The target is a DUF3606 domain-containing protein from Mesorhizobium.

Target sequence: MADDSAEHVFRNPNRVSADEAYEVGYFAGVNGITEDQVRALIKLHGEDVVVLVIEARKLREPEQHPLPSVPL

Starting antibody Fv, with heavy (HC) and light (LC) chains each numbered sequentially: VH: EVQLVESGGGLVQPGGSLRLSCAASGFTFSDYWMTWVRQAPGKGLEWVSYILQNGSYTYYADSVKGRFTISRDNSKNTLYLQMNSLRAEDTAVYYCARGPLLGYGLGMDVWGQGTLVTVSS VL: DIQMTQSPSSLSASVGDRVTITCQASQDIVFNLNWYQQKPGKAPKLLIYDADYLHTGVPSRFSGSGSGTDFTFTISSLQPEDIATYYCQQDLYVPPTFGQGTKVEIK

Here is the predicted structure of the unmutated complex.
Amino acid sequence: MADDSAEHVFRNPNRVSADEAYEVGYFAGVNGITEDQVRALIKLHGEDVVVLVIEARKLREPEQHPLPSVPL
Amino acid sequence: EVQLVESGGGLVQPGGSLRLSCAASGFTFSDYWMTWVRQAPGKGLEWVSYILQNGSYTYYADSVKGRFTISRDNSKNTLYLQMNSLRAEDTAVYYCARGPLLGYGLGMDVWGQGTLVTVSS
Amino acid sequence: DIQMTQSPSSLSASVGDRVTITCQASQDIVFNLNWYQQKPGKAPKLLIYDADYLHTGVPSRFSGSGSGTDFTFTISSLQPEDIATYYCQQDLYVPPTFGQGTKVEIK
């Protein structure tokens, strides 16, 4: 029998599902961004945890990591 | 100065219950996740539970799910751990810690001095 | 669960020596790794978060580096007050997990 005190579980540890508030909340907290930011990143980049961590750090530190110039 | 002070530890028989408290001062308590981490005598650190700044979600180690309940009262600047159905392997010093900070990726940056829980017949 | 393996388990060094501790994660944790110092009979103290950010008030002789699965913690010049056990910890995945610790002693 599953433990109902932990009814919030991670479905796939290597992914963050945008519609699983429990997963989004944990990711947001440990990566220092808001839950809305996490959902926006998933929409742009998909659910892969490694990709999301890299993108979250960019959001968190824009003044400390100047964006490169993009010549066009 | 930022302080966390645990209380409520003691000697309890297997199957018993204890409630730990952690009194916070010197910072805005409601800005932080709060955490319990335990350390068995002579052993390493084991994470027990997180609670979000507003209490909306809680996270537990598998070893304590269904037996332990983390809670907080932001009006009293206090974190709690209700421990039920205690086992010998729950014997440890229990630390409360603050972090992560809302909007920042900090680890557990301030810890209490711990309270000892001994589960023995 | 993510296994965190520290090397060495213990070391002995002289005051002024450069000390290096490594931490290996069983899978990619990007840079979500923290380092803690625990002196005997005391609570752990955060030194470094997110692999390489020095926490406020921590002396600059402490540093961290690495990403992915392999991380390094360095004390550039060991001081007598640095006698402690050092733990790495990942928090990307639930449950957050700690390494087994590295005990640092003075020769």
């Amino acid at each position: 029998m599953a433990d109902d005190s932990a009814e919030h579980v991670f479905r796939n540890p290597n992914r963050v599902s945008a519609d699983e508030a429990y997963e989004v909340g944990y990711f947001a907290g440990v990566n220092g961004i808001t839950e809305d930011q996490v959902r926006a990143l998933i929409k742009l980049h998909g659910e892969d945890v490694v990709v999301l961590v890299i993108e979250a750090r960019k959001l968190r530190e824009p003044e400390q990591h100047p964006l490169p110039s993009v010549p066009l | 100065e930022v302080q966390l002070v645990e209380s409520g530890g003691g000697l309890v028989q297997p199957g018993g219950s204890l409630r730990l408290s952690c009194a916070a001062s010197g910072f805005t308590f409601s800005d932080y996740w709060m955490t319990w981490v335990r350390q068995a005598p002579g052993k390493g650190l084991e994470w027990v539970s997180y609670i979000l700044q507003n209490g909306s979600y809680t996270y537990y180690a598998d070893s304590v799910k269904g037996r332990f309940t983390i809670s907080r009262d932001n009006s009293k600047n206090t974190l709690y751990l209700q421990m039920n159905s205690l086992r010998a392997e729950d014997t440890a010093v229990y630390y409360c810690a603050r972090g992560p900070l809302l909007g920042y990726g900090l680890g557990m940056d301030v810890w209490g001095q711990g309270t000892l829980v001994t589960v023995s017949s | 669960d993510i296994q965190m393996t520290q090397s060495p388990s213990s070391l002995s060094a002289s005051v002024g020596d450069r000390v290096t501790i490594t931490c290996q994660a069983s899978q990619d944790i990007v840079f979500n790794l923290n380092w803690y110092q625990q002196k005997p009979g005391k609570a752990p103290k955060l030194l470094i978060y997110d692999a390489d950010y020095l926490h406020t008030g921590v002396p600059s002789r402490f540093s961290g580096s690495g990403s992915g699965t392999d991380f390094t913690f360095t004390i550039s010049s060991l001081q007598p007050e640095d006698i402690a056990t050092y733990y790495c910890q990942q928090d990307l995945y639930v449950p957050p997990t700690f390494g087994q610790g590295t005990k640092v002693e003075i020769k």

All structures and binding outcomes here are computer predictions, not measurements.

## Mutant 1

The edits were HC Y104Q, HC G105N and LC D91E. The two CDR-H3 residues had only grazed the target around G32, while LC D91 lay against target V30 and made a backbone hydrogen bond to Y26.

Compared with the starting design, this mutant was predicted to be the stronger binder, and its edits were kept. LC E91 preserved the old contacts, and HC N105 packed on target V30 and hydrogen-bonded to its backbone. That added grip may have outweighed a lost bond between LC N32 and target N31.

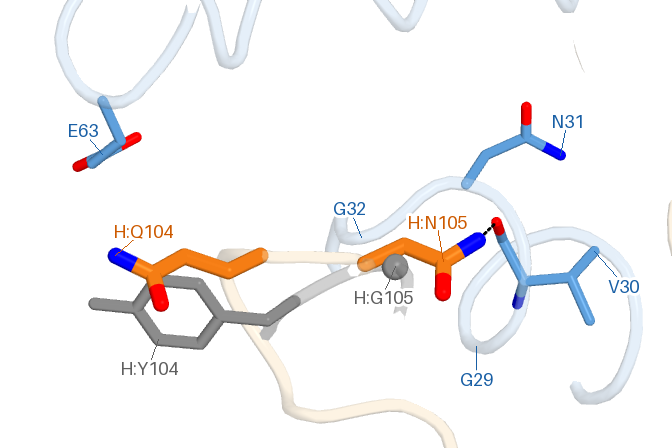
HC Y104Q and HC G105N are shown near target V30 and G32, with old side chains gray, new ones orange and target residues blue. Here and below, any dashes link polar atoms that lie close in one sampled model; the text counts only contacts that most of the models share.

## Mutant 2

HC L52T, HC G103Q, HC M108F and LC V94M came next. HC L52 and HC M108 had no steady contacts, HC G103 brushed target G32 and I33, and LC V94 rested on target F10 and Y26.

Set against the best design so far, the mutant bound more tightly in the model, and all four edits were carried forward. HC Q103 hydrogen-bonded to the backbone of target G32 and L59 and packed on R60, while LC M94 kept both aromatic partners. The glutamine's reach plausibly helped, although HC N105 lost its hold on target V30.

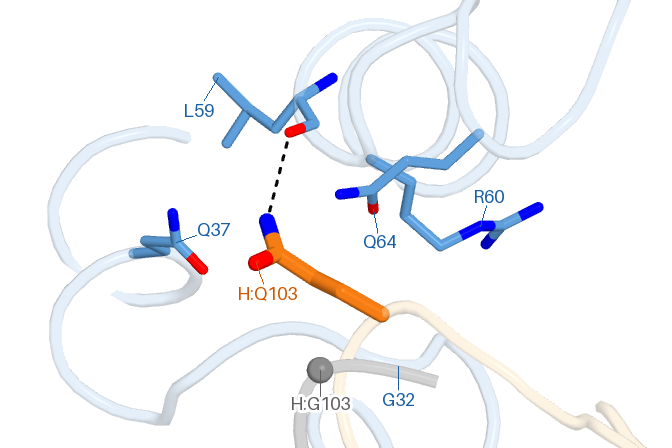
HC G103Q is shown with target G32, L59 and R60.

## Mutant 3

This mutant combined HC Y59V, LC N32Y and LC P96H. HC Y59 had packed on target F10, Y22 and Y26 and hydrogen-bonded to the backbone of both tyrosines. LC N32 bonded to target N31, and LC P96 grazed Y26.

Predicted affinity sank far below that of the best design so far. The model found no reliable pose, so contacts could not explain the loss, though valine lacks both the ring and the hydroxyl of tyrosine.

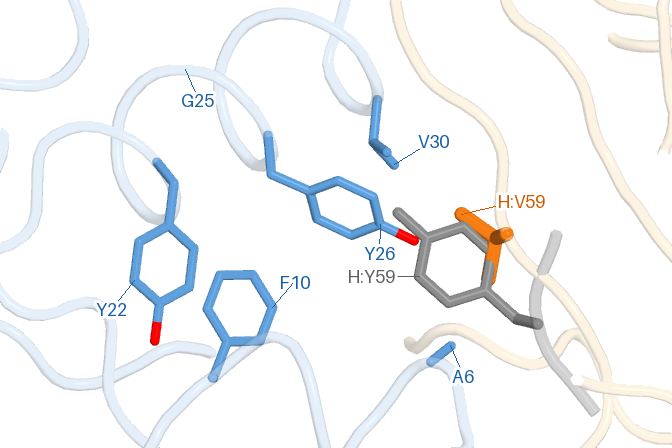
HC Y59V is shown with target F10, Y22 and Y26.

## Mutant 4

HC Y59M changed the same tyrosine, and LC E91M replaced a glutamate lying on target V30.

With these edits, the modelled complex was weaker. LC M91 still touched target V30, but HC M59 reached only H8 and Y22, and HC T58 lost its backbone bond to Y22. A flexible methionine probably substituted poorly for a ring among the target's aromatics.

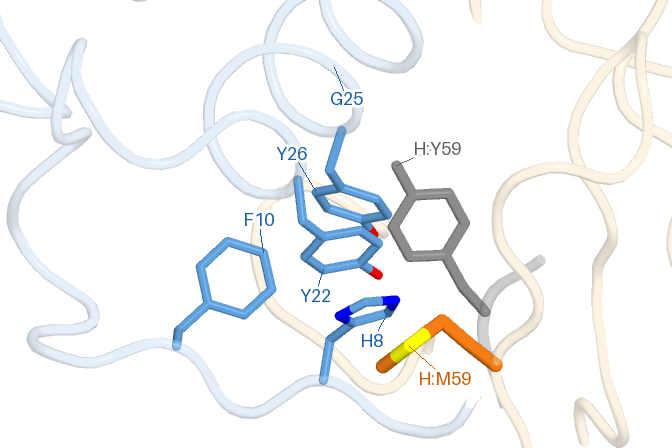
HC Y59M is shown with target H8, F10, Y22 and Y26.

## Mutant 5

The edits were HC L102D, LC F31Y and LC E91I. The original residues had packed, respectively, on target I33 and T34, on V53 and R57, and on V30.

The mutant was predicted to underperform the best design so far. LC I91 held on to target V30, but HC D102 made no lasting contact and LC Y31 retained only R57. Making two hydrophobic residues more polar may have cost useful packing.

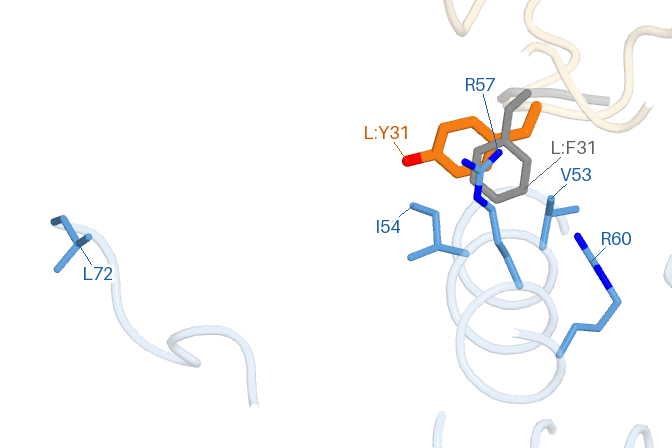
LC F31Y is shown with target V53 and R57.

## Mutant 6

HC Q104L and LC Y49W changed residues without steady contacts. LC Y53I replaced a CDR-L2 tyrosine that packed on and hydrogen-bonded to target R57 and H65.

The mutant was predicted to bind about as well as the best design so far, and was not kept. LC I53 left the target, while HC N105 regained V30. Either the tyrosine contributed little or gains elsewhere offset its loss.

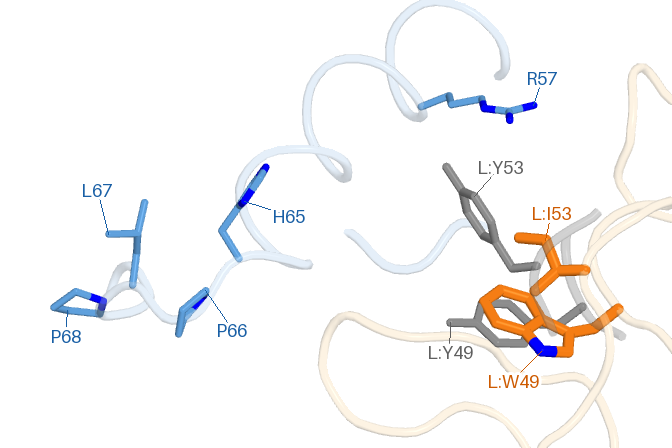
LC Y53I and LC Y49W are shown with target R57 and H65.

## Mutant 7

This mutant carried LC D28Y, LC Y49T and LC D52I. LC D28 had rested on target V50, LC D52 had brushed R57, and framework residue LC Y49 had no regular partner.

It bound more weakly in the model than the best design so far. LC Y28 and LC I52 met the target's tail at P71 and P68, and LC Q27 lost its hydrogen bond to target N14. The tail contacts apparently did not repay the losses in CDR-L1.

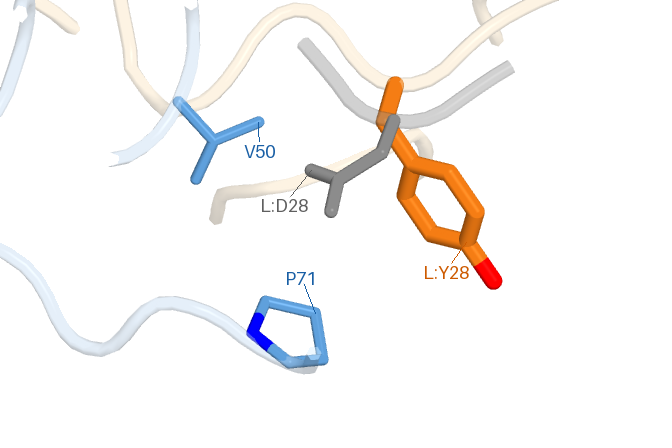
LC D28Y is shown with target V50 and P71.

## Mutant 8

LC Y53F removed the hydroxyl from the tyrosine beside target R57. LC L92R replaced a CDR-L3 leucine seated on target V49 and V53.

Computed affinity fell steeply, and no dependable pose emerged. Since mutant 6 had tolerated losing LC Y53, the likelier cause was placing a charged arginine against two valines.

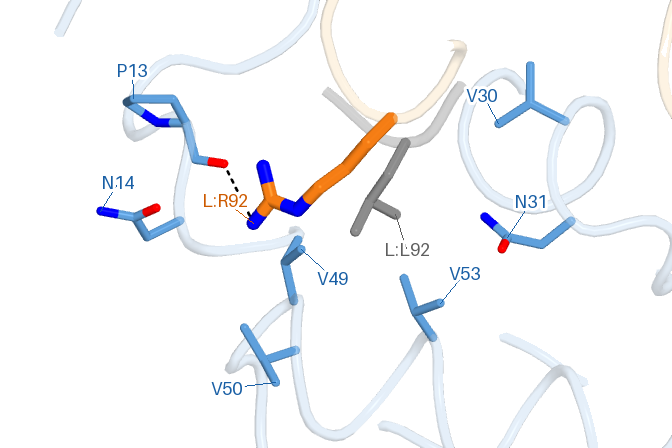
LC L92R is shown with target V49 and V53.

## Mutant 9

HC W33D, HC Y59V, LC F31Y and LC Y49R were combined. HC W33 had covered target G25, Y26 and G29, and HC Y59 the aromatic cluster. LC F31 touched target V53 and R57, while LC Y49 had no steady contact.

The predicted complex was much weaker, and the pose shifted. HC D33 disengaged and HC V59 kept only target Y22, though LC Y31 retained both partners. Glycines leave a flat patch on a helix, which tryptophan probably covered far better than aspartate could.

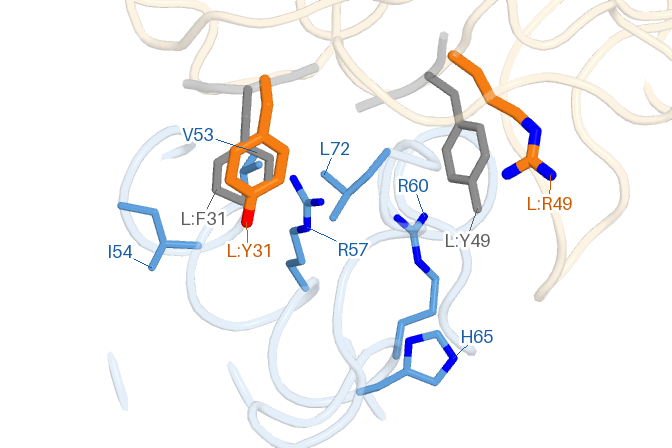
LC F31Y and LC Y49R are shown with target V53, R57 and H65.

## Mutant 10

The edits were HC T58N, HC Y59R, HC L106F and LC Y93F. HC T58 had a backbone bond to target Y22, beside the HC Y59 contacts. HC L106 skimmed target V30 to G32 and R60, and LC Y93 packed on P13 and V49.

The mutant was predicted to fall well short of the best design so far. The binder shifted, leaving HC N58 and HC R59 scarcely in contact and HC F106 detached, while LC F93 traded target P13 for F10. Disruption of CDR-H2 was a plausible cause.

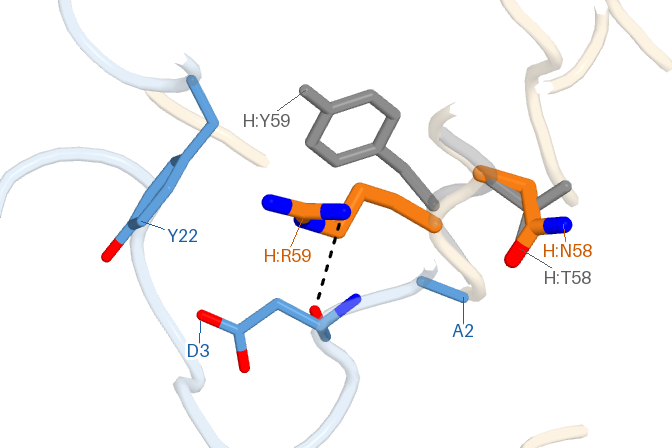
HC Y59R and HC T58N are shown with target A2, D3 and Y22, with the old binder laid onto the new pose.

## Mutant 11

HC Y57L and HC Y59I made two CDR-H2 tyrosines aliphatic. The first had packed on target A21 and Y22, the second on F10, Y22 and Y26.

This was predicted to be a far weaker binder. HC L57 kept only target Y22, HC I59 kept only Y26, and the HC T58 bond disappeared. Hydrophobicity alone seemed insufficient here, where ring shape and hydrogen bonding probably mattered too.

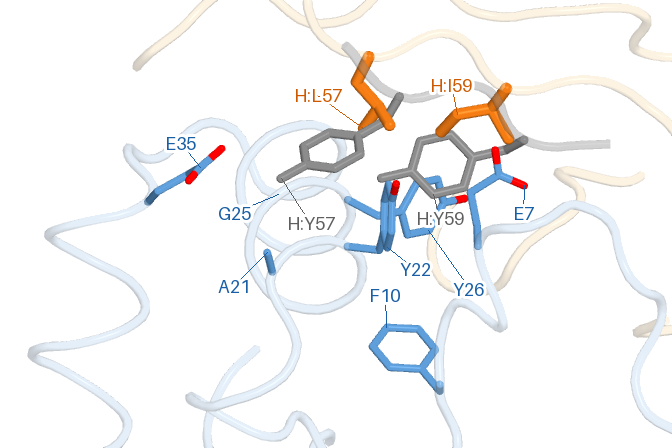
HC Y59I and HC Y57L are shown with target F10, A21, Y22 and Y26.

## Mutant 12

HC W33I changed the tryptophan over target G25, Y26 and G29, and LC L92Y the leucine on target V49 and V53. LC Y49N altered a residue outside the interface.

The mutant bound far more weakly in the model, with no trustworthy pose to inspect. Isoleucine may have been too small at one site, or tyrosine too bulky at the other.

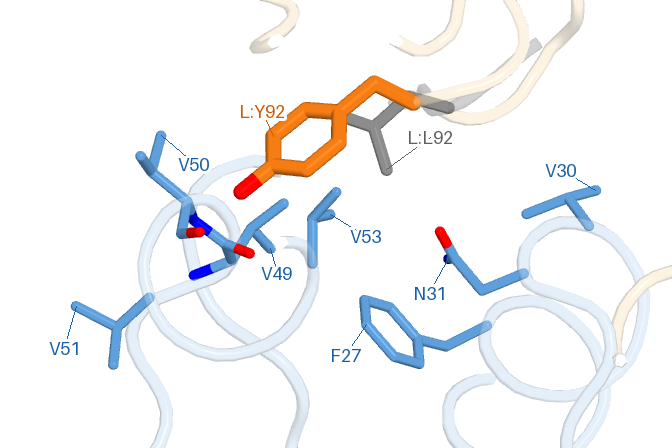
LC L92Y is shown with target V49 and V53, with the mutant laid onto the earlier design's pose.

## Mutant 13

This mutant joined HC Y57I, HC Y59T, HC P100Y and LC Y53D. The HC tyrosines had flanked target Y22, HC P100 had grazed G29, and LC Y53 had engaged R57 and H65.

Predicted affinity dropped sharply, and the pose moved. HC Y100 packed on target G29 and V30, and HC I57 on H8 and Y22. However, HC T59 kept only target Y22 and LC D53 lost contact. Losing the CDR-H2 rings again offered a likely explanation.

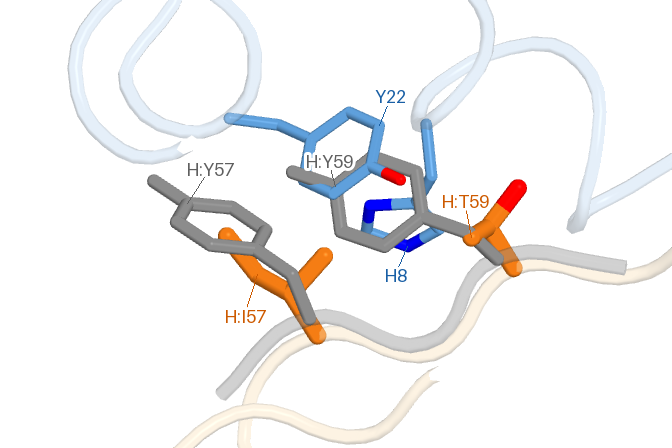
HC Y59T and HC Y57I are shown with target H8 and Y22, with the old binder laid onto the new pose.

## Mutant 14

The edits were HC W33Y, HC Y50E, LC D28Y and LC Y53R. Both HC residues had packed on target Y26, LC D28 on V50, and LC Y53 on R57 and H65.

The modelled complex was weaker. LC R53 formed a salt bridge with target E61, although close to the like-charged R57, and LC Y28 stayed on V50. Neither HC Y33 nor HC E50 packed firmly on target Y26, which may have outweighed the new bridge.

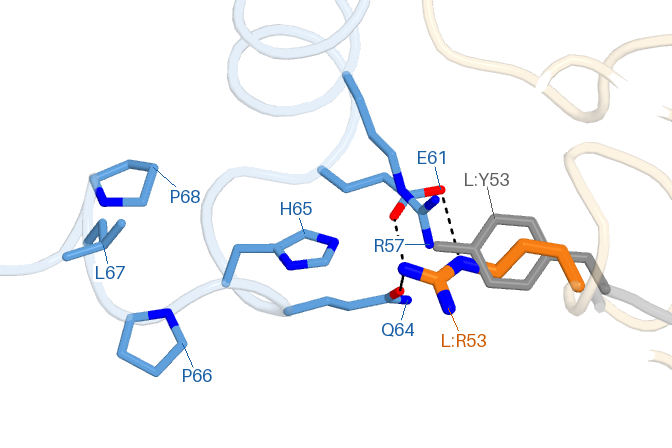
LC Y53R is shown with target R57 and E61.

## Mutant 15

HC L101G removed a side chain with no steady contact, and LC Y53K replaced the tyrosine on target R57 and H65.

The mutant was predicted to outperform the best design so far, and both edits were kept. LC K53 bridged to target E61 despite the nearby R57. HC N105 regained target V30, and HC Q103 exchanged its G32 bond for packing on T34. The salt bridge, a more flexible CDR-H3, or both could have accounted for the gain.

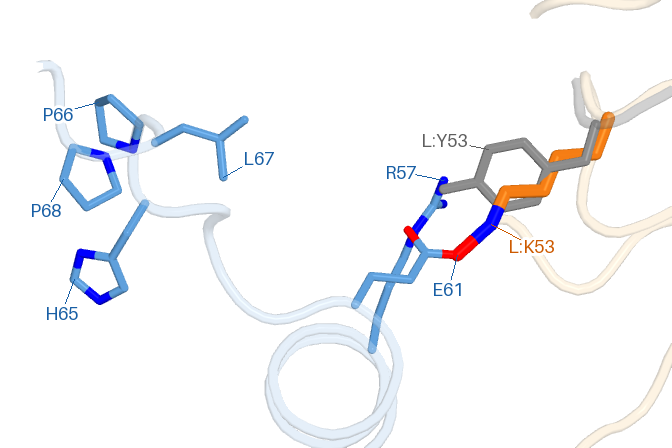
LC Y53K is shown with target R57 and E61.

## Mutant 16

LC Q27I, LC V30A, LC F31Y and LC L92F were introduced together. LC Q27 had hydrogen-bonded to target N14, and the other three shared target V53 along with neighboring V49, V50 or R57.

Predicted binding was much weaker than for the best design so far. LC F92 touched all three target valines, but LC A30 lost V50, LC Y31 lost V53, and LC Y93 lost V49. LC I27 could not replace the bond to target N14. The larger ring may have crowded an already close fit.

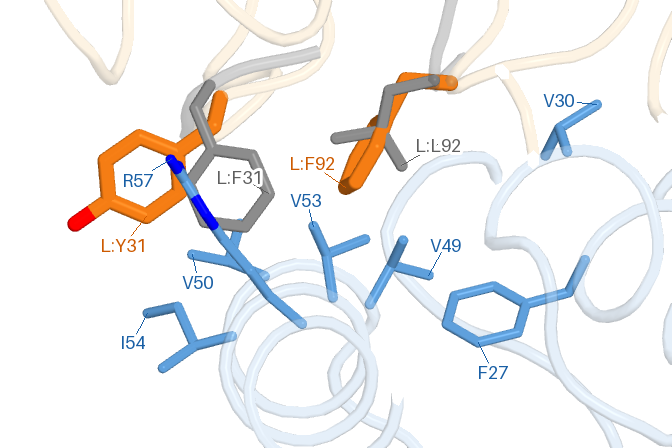
LC L92F and LC F31Y are shown with target V49, V50, V53 and R57.

## Mutant 17

HC P100Y and HC Q103Y replaced residues on target G29 and T34, respectively. LC M94V restored the original valine against target F10 and Y26.

The mutant bound far more weakly in the model. HC Y100 added target V30, HC Y103 made only glancing contacts, and LC V94 kept both partners. These changes hardly explained so large a loss, though removing proline may have unsettled CDR-H3.

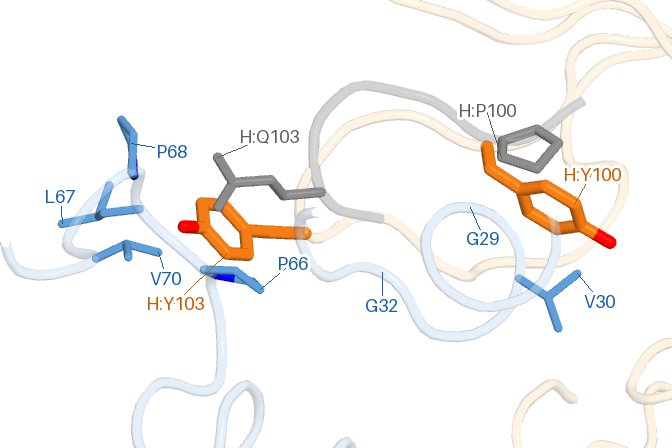
HC Q103Y and HC P100Y are shown with target G29, V30 and G32.

## What the predictions favored

Mutant 15 was the best design overall, with a confidently modelled interface and much stronger predicted binding than the start. It carried HC L52T, L101G, G103Q, Y104Q, G105N and M108F, plus LC Y53K, D91E and V94M.

Final sequence: VH: EVQLVESGGGLVQPGGSLRLSCAASGFTFSDYWMTWVRQAPGKGLEWVSYITQNGSYTYYADSVKGRFTISRDNSKNTLYLQMNSLRAEDTAVYYCARGPGLQQNLGFDVWGQGTLVTVSS VL: DIQMTQSPSSLSASVGDRVTITCQASQDIVFNLNWYQQKPGKAPKLLIYDADKLHTGVPSRFSGSGSGTDFTFTISSLQPEDIATYYCQQELYMPPTFGQGTKVEIK

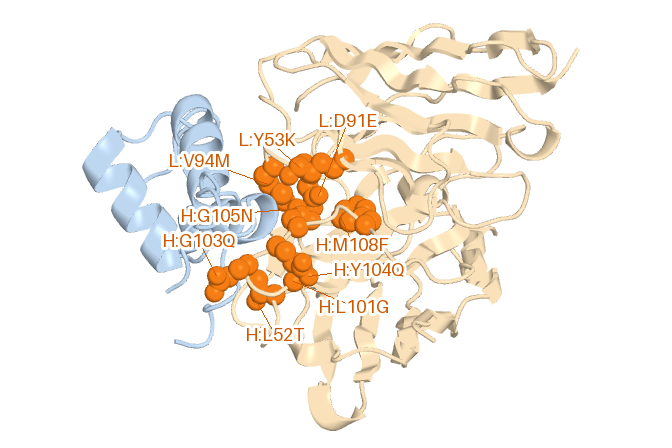
The final complex is shown with the target pale blue, the binder pale orange and the side chains that differ from the start as orange spheres.

The predictions favored aromatic residues against the target helix bearing Y22 and Y26: tryptophan at HC 33 and tyrosines at HC 50, 57 and 59. Every mutant that replaced HC W33 or HC Y59 lost predicted affinity. On the target's V49, V50 and V53 patch, they favored the snug hydrophobic set of LC V30, LC F31 and LC L92.

Gains accompanied polar side chains around this core: HC Q103 and HC N105 along target V30 to T34, and LC K53 opposite target E61. Because edits came in groups, no single one could claim the credit. The predictions argued against losing the core rings, putting charge or extra bulk at LC 92, and introducing tyrosine at LC 28, LC 31 or HC 100.